Scientist: The target is a GST N-terminal domain-containing protein, possibly just one domain of it: MTVHADDLALYHHELCGFCMRVRSVMERLGLTMEMRDIRREPGHRQALIEDGGRGMVPCLLITSPDGTQTWLYESSDIIAYLVERFGTAGEAARG

The starting binder is an antibody Fv: VH: QVQLVQSGAEVKKPGASVKVSCKASGYNFNVALMEWVRQAPRQGLEWMGEIYPTNGVKRLNQKFKDRVTMTRDTSTSTVYMELSSLRSEDTAVYYCARDDYVRGFDYWGQGTLVTVSS VL: DIVMTQTPLSLSVTPGQPASISCRSSQSLLNEFGFTLLYWYLHKPGQPPQLLIYEVSNRFSGVPDRFSGSGSGTDFTLKISRVEAEDVGVYYCMQGLQLPWTFGGGTKVEIK

Structure prediction before any mutation:
């Protein structure tokens, strides 16, 4: 089962090994989200630096319902967040 | 320190069921899968299935899917594996193992011997 | 199912000598993100299995550097540069690319 998270975006590029780690974990979770490629889209790199505070990838952007944004850096922290949230997603019984 | 403690050895007759528990400690129960692996006498390791402890979603080896139930109790950080309609070839040591999505099965329980004999 | 084939079935090794264990998968274990999902476990007598190597060549915490893994695609090798008495047991490779997760048949390492 695949879940799309409308409140998340992953800042990444194709040569980033840690980004690939996050994406590999996303596949195991059956999780998709908006992908923001900072090498293909200069505006994404600009937003990462200006709004996130660092030009480093991977970075997970989390947007709350009220529009508040959280910029989560470090692949290990991103993976922990995703696993905890989507390991509890669909609390209706699945097995 | 990560620790997985399993329930004790069981002796069962053919046709019965067995339920093995695996209590986790030393880590956030929600950030890792729990895997079940068995080893019959003079045999290799065989994967039985996995469970996402926080939501109960599970994926089972098709070989066992009609006979295996996996459940969890998040309040006690415990996972259960139940194997029904036991046969003599189900005699094995049953292991739980943690899977952190990256390093494979990094910490294992001590194993539970299940003996099925008439 | 991905079939994992290990050779040899057993090794009898003089202490201090090297050992080499081969594992072959029925298909490539490389995922689309560039990781090769091959793992090595050691099952010592009287103990549960323990993780040695993840993703071909990464030693798990506490694993001595005399253990090394290599390989790519479908062919993988675990090497022990100098076998010690504590290395006795059965070694298993495992693939984590697609369900069901599958193990090799094991390689028993003994001291002669």
């Amino acid at each position: 089962m695949t879940v799309h998270a409308d409140d998340l975006a992953l800042y990444h590029h194709e040569l980033c090994g840690f980004c690939m780690r996050v994406r590999s974990v996303m596949e195991r979770l059956g999780l998709t989200m908006e992908m923001r490629d900072i090498r293909r889209e200069p505006g994404h790199r600009q937003a990462l630096i200006e709004d996130g505070g660092r030009g480093m990838v991977p970075c997970l952007l989390i947007t709350s319902p009220d529009g508040t944004q959280t910029w989560l850096y470090e692949s290990s922290d991103i993976i922990a967040y995703l696993v905890e949230r989507f390991g509890t997603a669909g609390e209706a019984a699945r097995g | 320190q990560v620790q997985l403690v399993q329930s004790g050895a069981e002796v069962k007759k053919p046709g019965a069921s067995v339920k093995v528990s695996c209590k986790a400690s030393g880590y956030n129960f929600n950030v890792a899968l729990m895997e079940w692996v068995r080893q019959a006498p003079r045999q290799g390791l065989e994967w039985m299935g996995e469970i996402y402890p926080t939501n109960g979603v599970k994926r089972l080896n098709q070989k066992f899917k009609d006979r295996v139930t996996m459940t969890r109790d998040t309040s006690t950080s415990t996972v259960y594996m139940e194997l029904s309609s036991l046969r003599s070839e189900d005699t094995a040591v049953y292991y739980c193992a943690r899977d952190d999505y990256v390093r494979g099965f990094d910490y294992w329980g001590q194993g539970t011997l299940v003996t099925v004999s008439s | 199912d991905i079939v994992m084939t290990q050779t040899p079935l057993s090794l009898s090794v003089t202490p201090g000598q090297p050992a080499s264990i081969s594992c072959r998968s029925s298909q490539s274990l490389l995922n689309e993100f560039g990781f090769t999902l091959l793992y090595w476990y050691l099952h010592k007598p009287g103990q549960p299995p323990q993780l040695l190597i993840y993703e071909v060549s990464n030693r798990f915490s506490g694993v001595p550097d005399r253990f090394s893994g290599s390989g790519s695609g479908t062919d993988f090798t675990l090497k022990i540069s100098r076998v010690e008495a504590e290395d006795v047991g059965v070694y298993y490779c495992m693939q984590g690319l697609q369900l069901p997760w599958t193990f090799g048949g094991g390689t028993k390492v003994e001291i002669k």

How does it sit on the target?

Colleague: The structures and binding effects here are all predicted, not measured. HC and LC mark the binder's heavy and light chains, each numbered sequentially.

HC E35, E50 and D99 form salt bridges with target R28, while HC Y101 lies against target V25, R28, L29 and V83. LC F33 and F35 cover the helix around target M20 and S24, and LC N31 hydrogen-bonds to that serine. Target R21 meets HC V102 and pairs with LC E55. LC E32 sits near target E27, and HC N55 hydrogen-bonds to the backbone of target G87.

Scientist: What happens in the first trial, HC T54→Q + HC Y101→L?

Colleague: It is predicted to bind far more weakly, so the start remains the working design. Beforehand, HC T54 in CDR-H2 has no consistent contact, whereas HC Y101 in CDR-H3 covers a largely hydrophobic patch. The variant cannot be placed reliably. Leucine may be a poor substitute for the broad ring, but the mutations aren't separated.

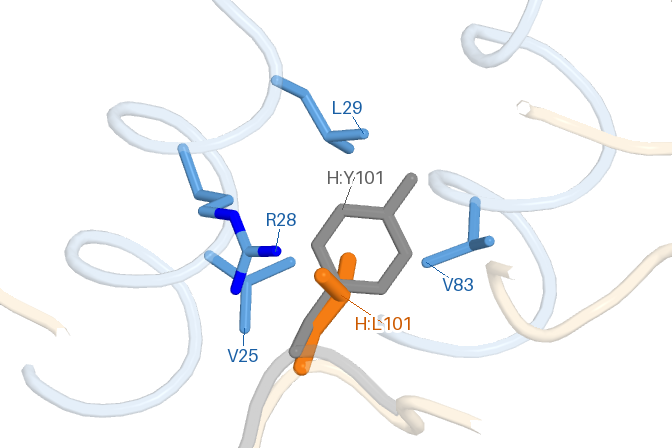
HC Y101→L is shown near target V25, R28, L29 and V83, with the old side chain gray, the new one orange and target residues blue. Throughout, dashed lines are the polar contacts of just the one model drawn; the text goes by what most predictions agree on, which may be fewer bonds.

Scientist: And HC Y52→T, in CDR-H2?

Colleague: That comes out far ahead in the prediction and becomes the working design. The tyrosine has no stable contact, but threonine rests against target G87, and HC V31 gains contact with target V83. A smaller side chain probably lets the heavy chain settle closer to the target's loop.

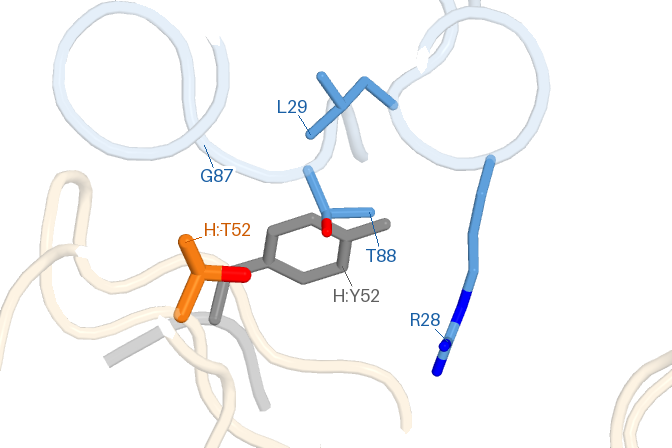
HC Y52→T is shown with target R28, L29, G87 and T88.

Scientist: What about HC T54→Y + HC V57→S, in the same CDR?

Colleague: The pair underperforms badly in silico and is dropped. In the working design, HC T54 now hydrogen-bonds to the backbone of target E84, and HC V57 lies against target G90. No dependable arrangement emerges for the variant. Added bulk at the first position or reduced nonpolar surface at the second could be responsible.

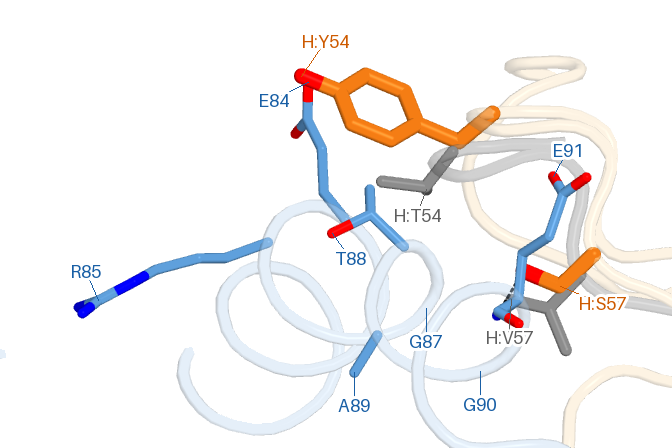
HC T54→Y + HC V57→S appear beside target E84, R85 and G87 through E91.

Scientist: How does HC G56→N + HC R59→W fare, also in CDR-H2?

Colleague: The predicted effect is strongly negative, so neither stays. HC G56 has no regular partner, while HC R59 touches target T88 and hydrogen-bonds to the backbone of target A89. The new contacts are uncertain. Replacing glycine may strain the loop, and tryptophan may be too rigid to reproduce arginine's bond.

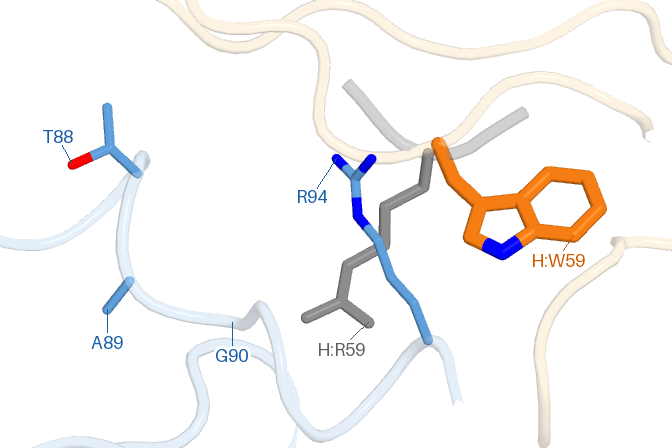
HC R59→W is drawn with target T88, A89, G90 and R94.

Scientist: What does HC N28→K + HC V31→T do in CDR-H1?

Colleague: It is predicted to bind more tightly, and both mutations carry forward. HC residue 28 only grazes target E84, before and after. HC V31 contacts target V83 and E84, whereas threonine keeps only the latter, and HC V57 gains target A92. A positive charge and a hydroxyl plausibly suit the nearby glutamate, though neither can be credited alone.

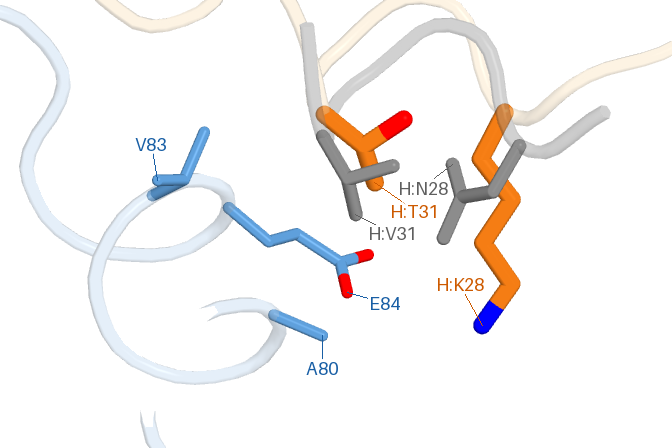
HC N28→K + HC V31→T are shown near target A80, V83 and E84.

Scientist: And HC T52→I + LC E32→R?

Colleague: That comes out far behind in the prediction and is set aside. Isoleucine touches target G87 as threonine does. In CDR-L1, arginine replaces a like-charge encounter with target E27 by a salt bridge, but brings its own charge near target R23. HC N55 loses a backbone bond to target F86, and HC V57 loses target G90 and A92. The new repulsion or a displaced CDR-H2 may outweigh the bridge.

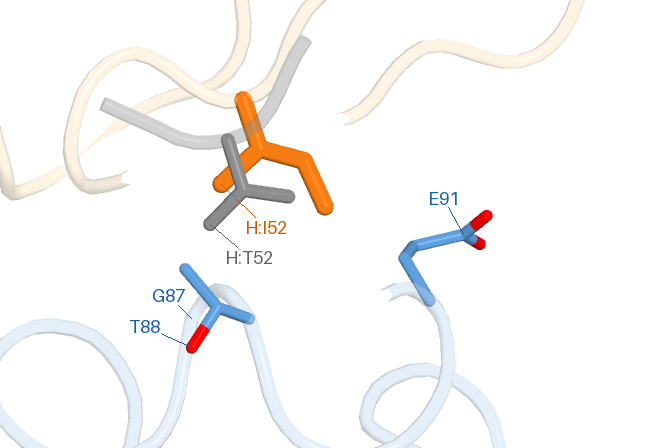
HC T52→I appears with target G87, T88 and E91.

Scientist: What about HC E35→Y, in CDR-H1?

Colleague: It is predicted to bind much more weakly, so glutamate stays. Its salt bridge to target R28 becomes a hydrogen bond, and HC E50 loses its bridge too. HC K28 gains one with target E84, but a bulky neutral ring seems to disrupt the acidic cluster holding the arginine.

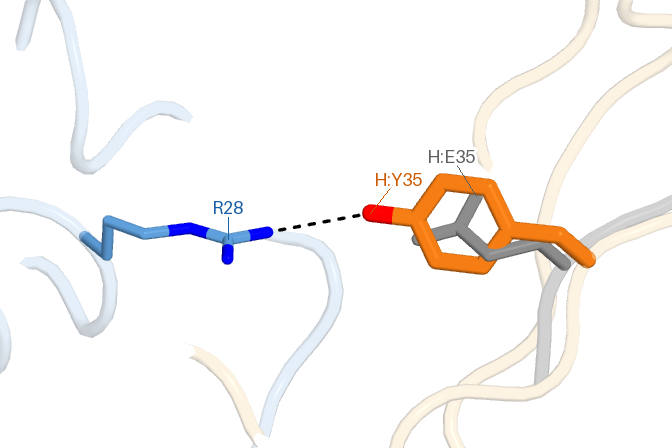
HC E35→Y is shown beside target R28.

Scientist: How does HC L33→F + HC Y101→D turn out?

Colleague: It underperforms by a wide margin in silico and is discarded. HC L33, in CDR-H1, just brushes target R28 and T88. HC Y101 lies against target R28, L29 and V83 and now hydrogen-bonds to target T88. The variant has no trustworthy placement. A charge on that hydrophobic patch is a likely cost, though phenylalanine might also crowd the site.

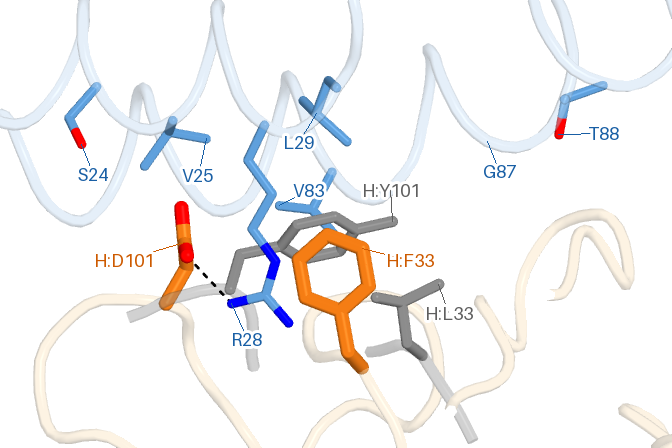
HC L33→F + HC Y101→D are drawn with target residues including R28, L29, V83 and T88.

Scientist: What happens with LC E32→N?

Colleague: It outperforms the working design in silico and takes its place. Glutamate puts a negative charge beside target E27, whereas asparagine hydrogen-bonds to it. HC K28 also gains a salt bridge with target E84. A neutral amide probably suits a spot flanked by target E27 and R23, where either charge meets a like one.

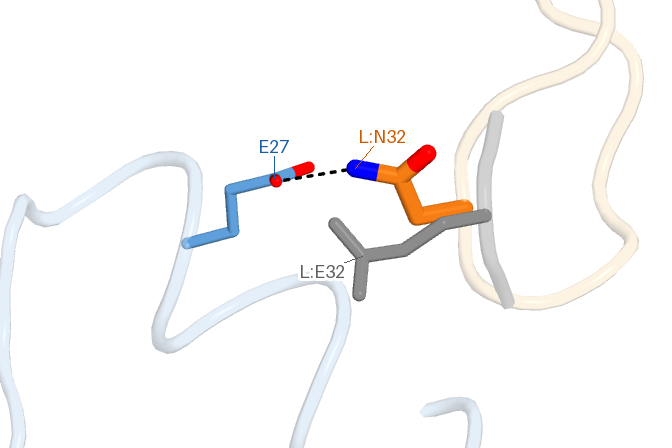
LC E32→N is shown next to target E27.

Scientist: And HC D99→W, in CDR-H3?

Colleague: The predicted effect is negative, and aspartate is retained. Tryptophan only skims target R28, where aspartate forms a salt bridge, and the bridges from HC E35 and E50 vanish as well. The backbone of LC G96 picks up a hydrogen bond to that arginine, apparently too little to replace the charge pairing.

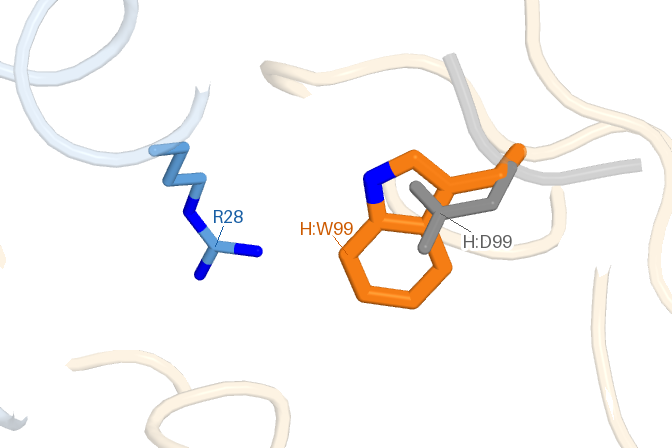
HC D99→W appears beside target R28.

Scientist: What does HC L33→E + HC V57→I do?

Colleague: It comes out far behind in the prediction, so both are dropped. Glutamate trades leucine's faint contacts for a hydrogen bond to target T88. Isoleucine only brushes target T88 through G90, whereas valine sits against that glycine. Looser packing or another acid near the acidic cluster might hurt, but the contacts don't clearly explain so large a loss.

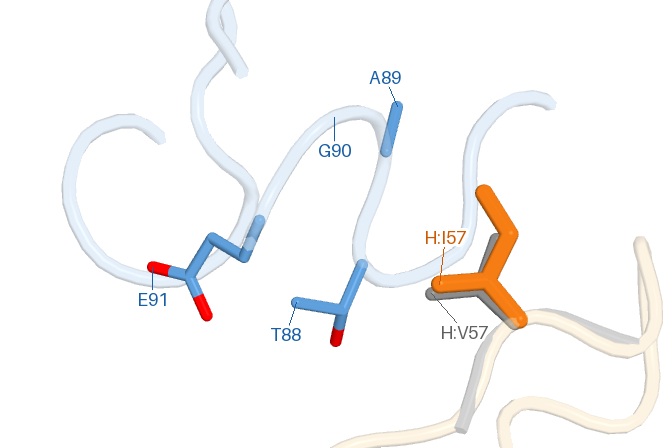
HC V57→I is drawn with target T88, A89, G90 and E91.

Scientist: How about HC E50→D + LC F35→S?

Colleague: That variant is predicted to bind far more weakly and isn't kept. HC E50 in CDR-H2 pairs with target R28, and LC F35 in CDR-L1 covers target M20, R21 and S24. Where their replacements sit is unresolved. Aspartate keeps the charge with less reach, and serine gives up the ring's surface, so either could matter.

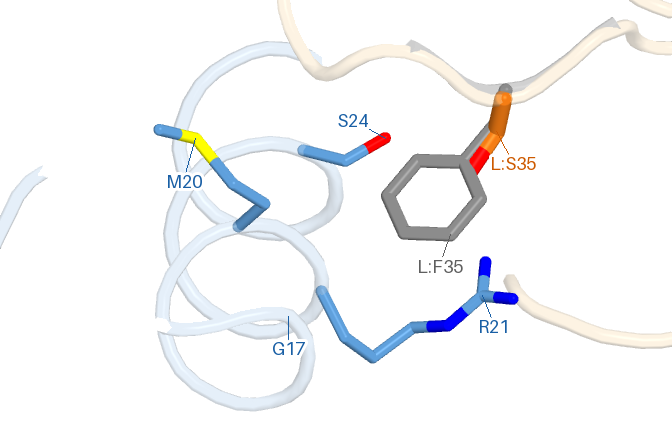
LC F35→S, laid onto the earlier design's pose, is shown with target G17, M20, R21 and S24.

Scientist: What does HC T54→Y do alone?

Colleague: Its predicted effect is strongly negative, so threonine remains. In this working design, threonine lightly touches target V83 through G87. Tyrosine leans on target E84, but HC K28 loses its bridge there, and HC N55 loses its backbone bonds to target F86 and T88. The ring appears to gain contact at its neighbours' expense.

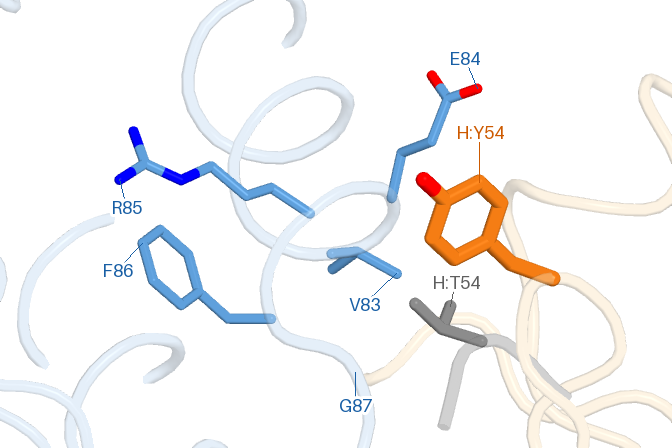
HC T54→Y appears alongside target V83 through G87.

Scientist: And LC F35→Y?

Colleague: It underperforms heavily in silico, and phenylalanine stays. Tyrosine keeps the contacts with target M20, R21 and S24 and adds backbone hydrogen bonds to target G17 and R21. However, HC K28 loses its salt bridge, and HC N55 and Y101 each lose a bond to target T88. Accommodating the hydroxyl may shift the whole binder, since the local contacts don't explain the result.

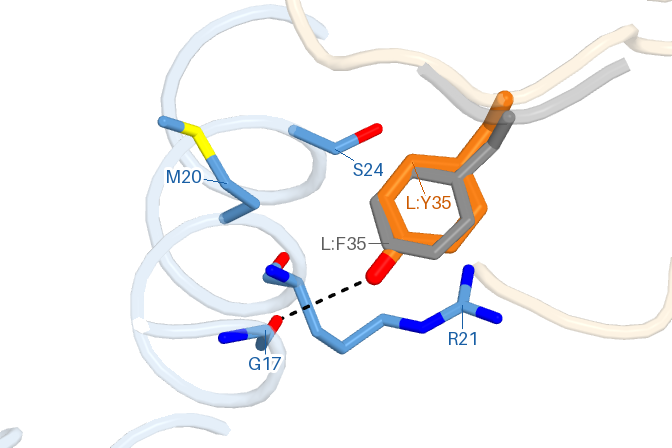
LC F35→Y is drawn with target G17, M20, R21 and S24.

Scientist: What about HC Y101→D by itself?

Colleague: It is predicted to bind much more weakly, so tyrosine is retained. The ring contacts target R28, L29 and V83, and the residue also hydrogen-bonds to target T88. With aspartate, no convincing complex emerges. A short, charged side chain probably can neither cover the nonpolar patch nor reach the loop.

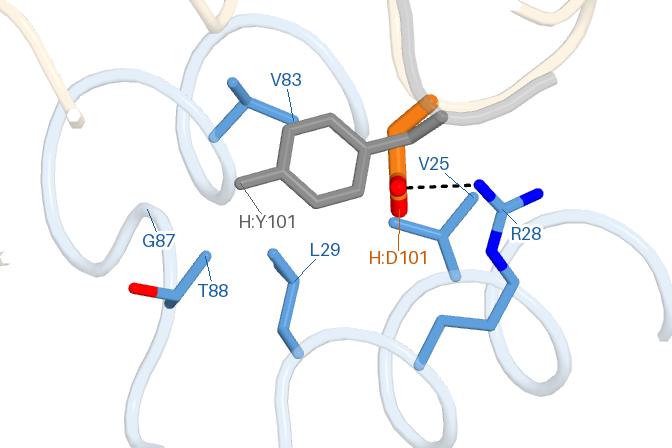
HC Y101→D is shown with target V25, R28, L29, V83, G87 and T88.

Scientist: How does HC L33→W + HC V102→I fare?

Colleague: The pair comes out far behind in the prediction and is left out. HC L33 has only glancing contact with target R28 and T88, while HC V102 in CDR-H3 rests on target R21. The variant's position is too uncertain to assign contacts. Both side chains grow, so crowding is plausible, but neither mutation is isolated.

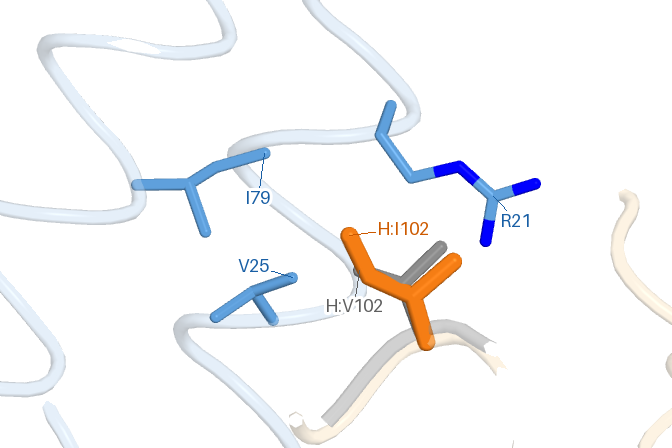
HC V102→I appears near target R21, V25 and I79.

Scientist: Which design is best overall?

Colleague: The one carrying HC N28→K + HC V31→T + HC Y52→T + LC E32→N. It is predicted to bind far more tightly than the start, with a confidently modelled interface: VH: QVQLVQSGAEVKKPGASVKVSCKASGYKFNTALMEWVRQAPRQGLEWMGEITPTNGVKRLNQKFKDRVTMTRDTSTSTVYMELSSLRSEDTAVYYCARDDYVRGFDYWGQGTLVTVSS VL: DIVMTQTPLSLSVTPGQPASISCRSSQSLLNNFGFTLLYWYLHKPGQPPQLLIYEVSNRFSGVPDRFSGSGSGTDFTLKISRVEAEDVGVYYCMQGLQLPWTFGGGTKVEIK

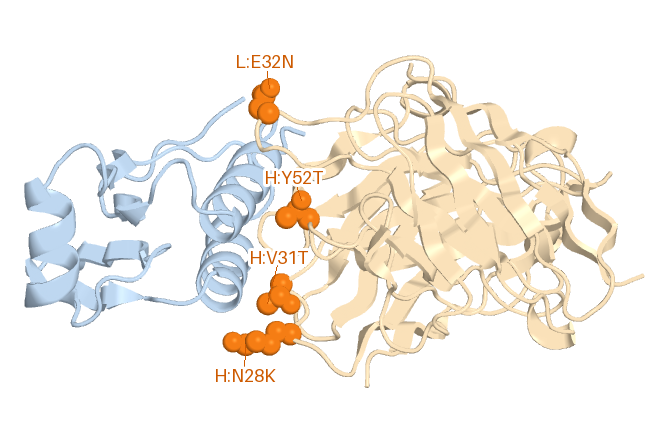
The whole final complex is shown with the target pale blue, the binder pale orange and side chains that differ from the start as orange spheres.

Scientist: So what does this target want from a binder?

Colleague: The predictions favor acids at HC 35, 50 and 99 around target R28, with HC Y101 spanning the neighbouring hydrophobic patch and target T88. LC F33 and F35 supply aromatic cover near target M20, while LC E55 pairs with target R21. At LC 32, between opposite target charges, they favor a neutral hydrogen-bonding side chain.

Along the target's loop, they favor compact threonines at HC 52 and 54, with HC N55 free to reach the backbone. Near target E84, HC K28 and T31 are favored as a pair.

They argue against large rings in the acidic cluster or at HC 52 and 54, aspartate at HC 101, and an added hydroxyl at LC 35. Above all, they disfavor gaining one local contact at the cost of bonds elsewhere in the interface.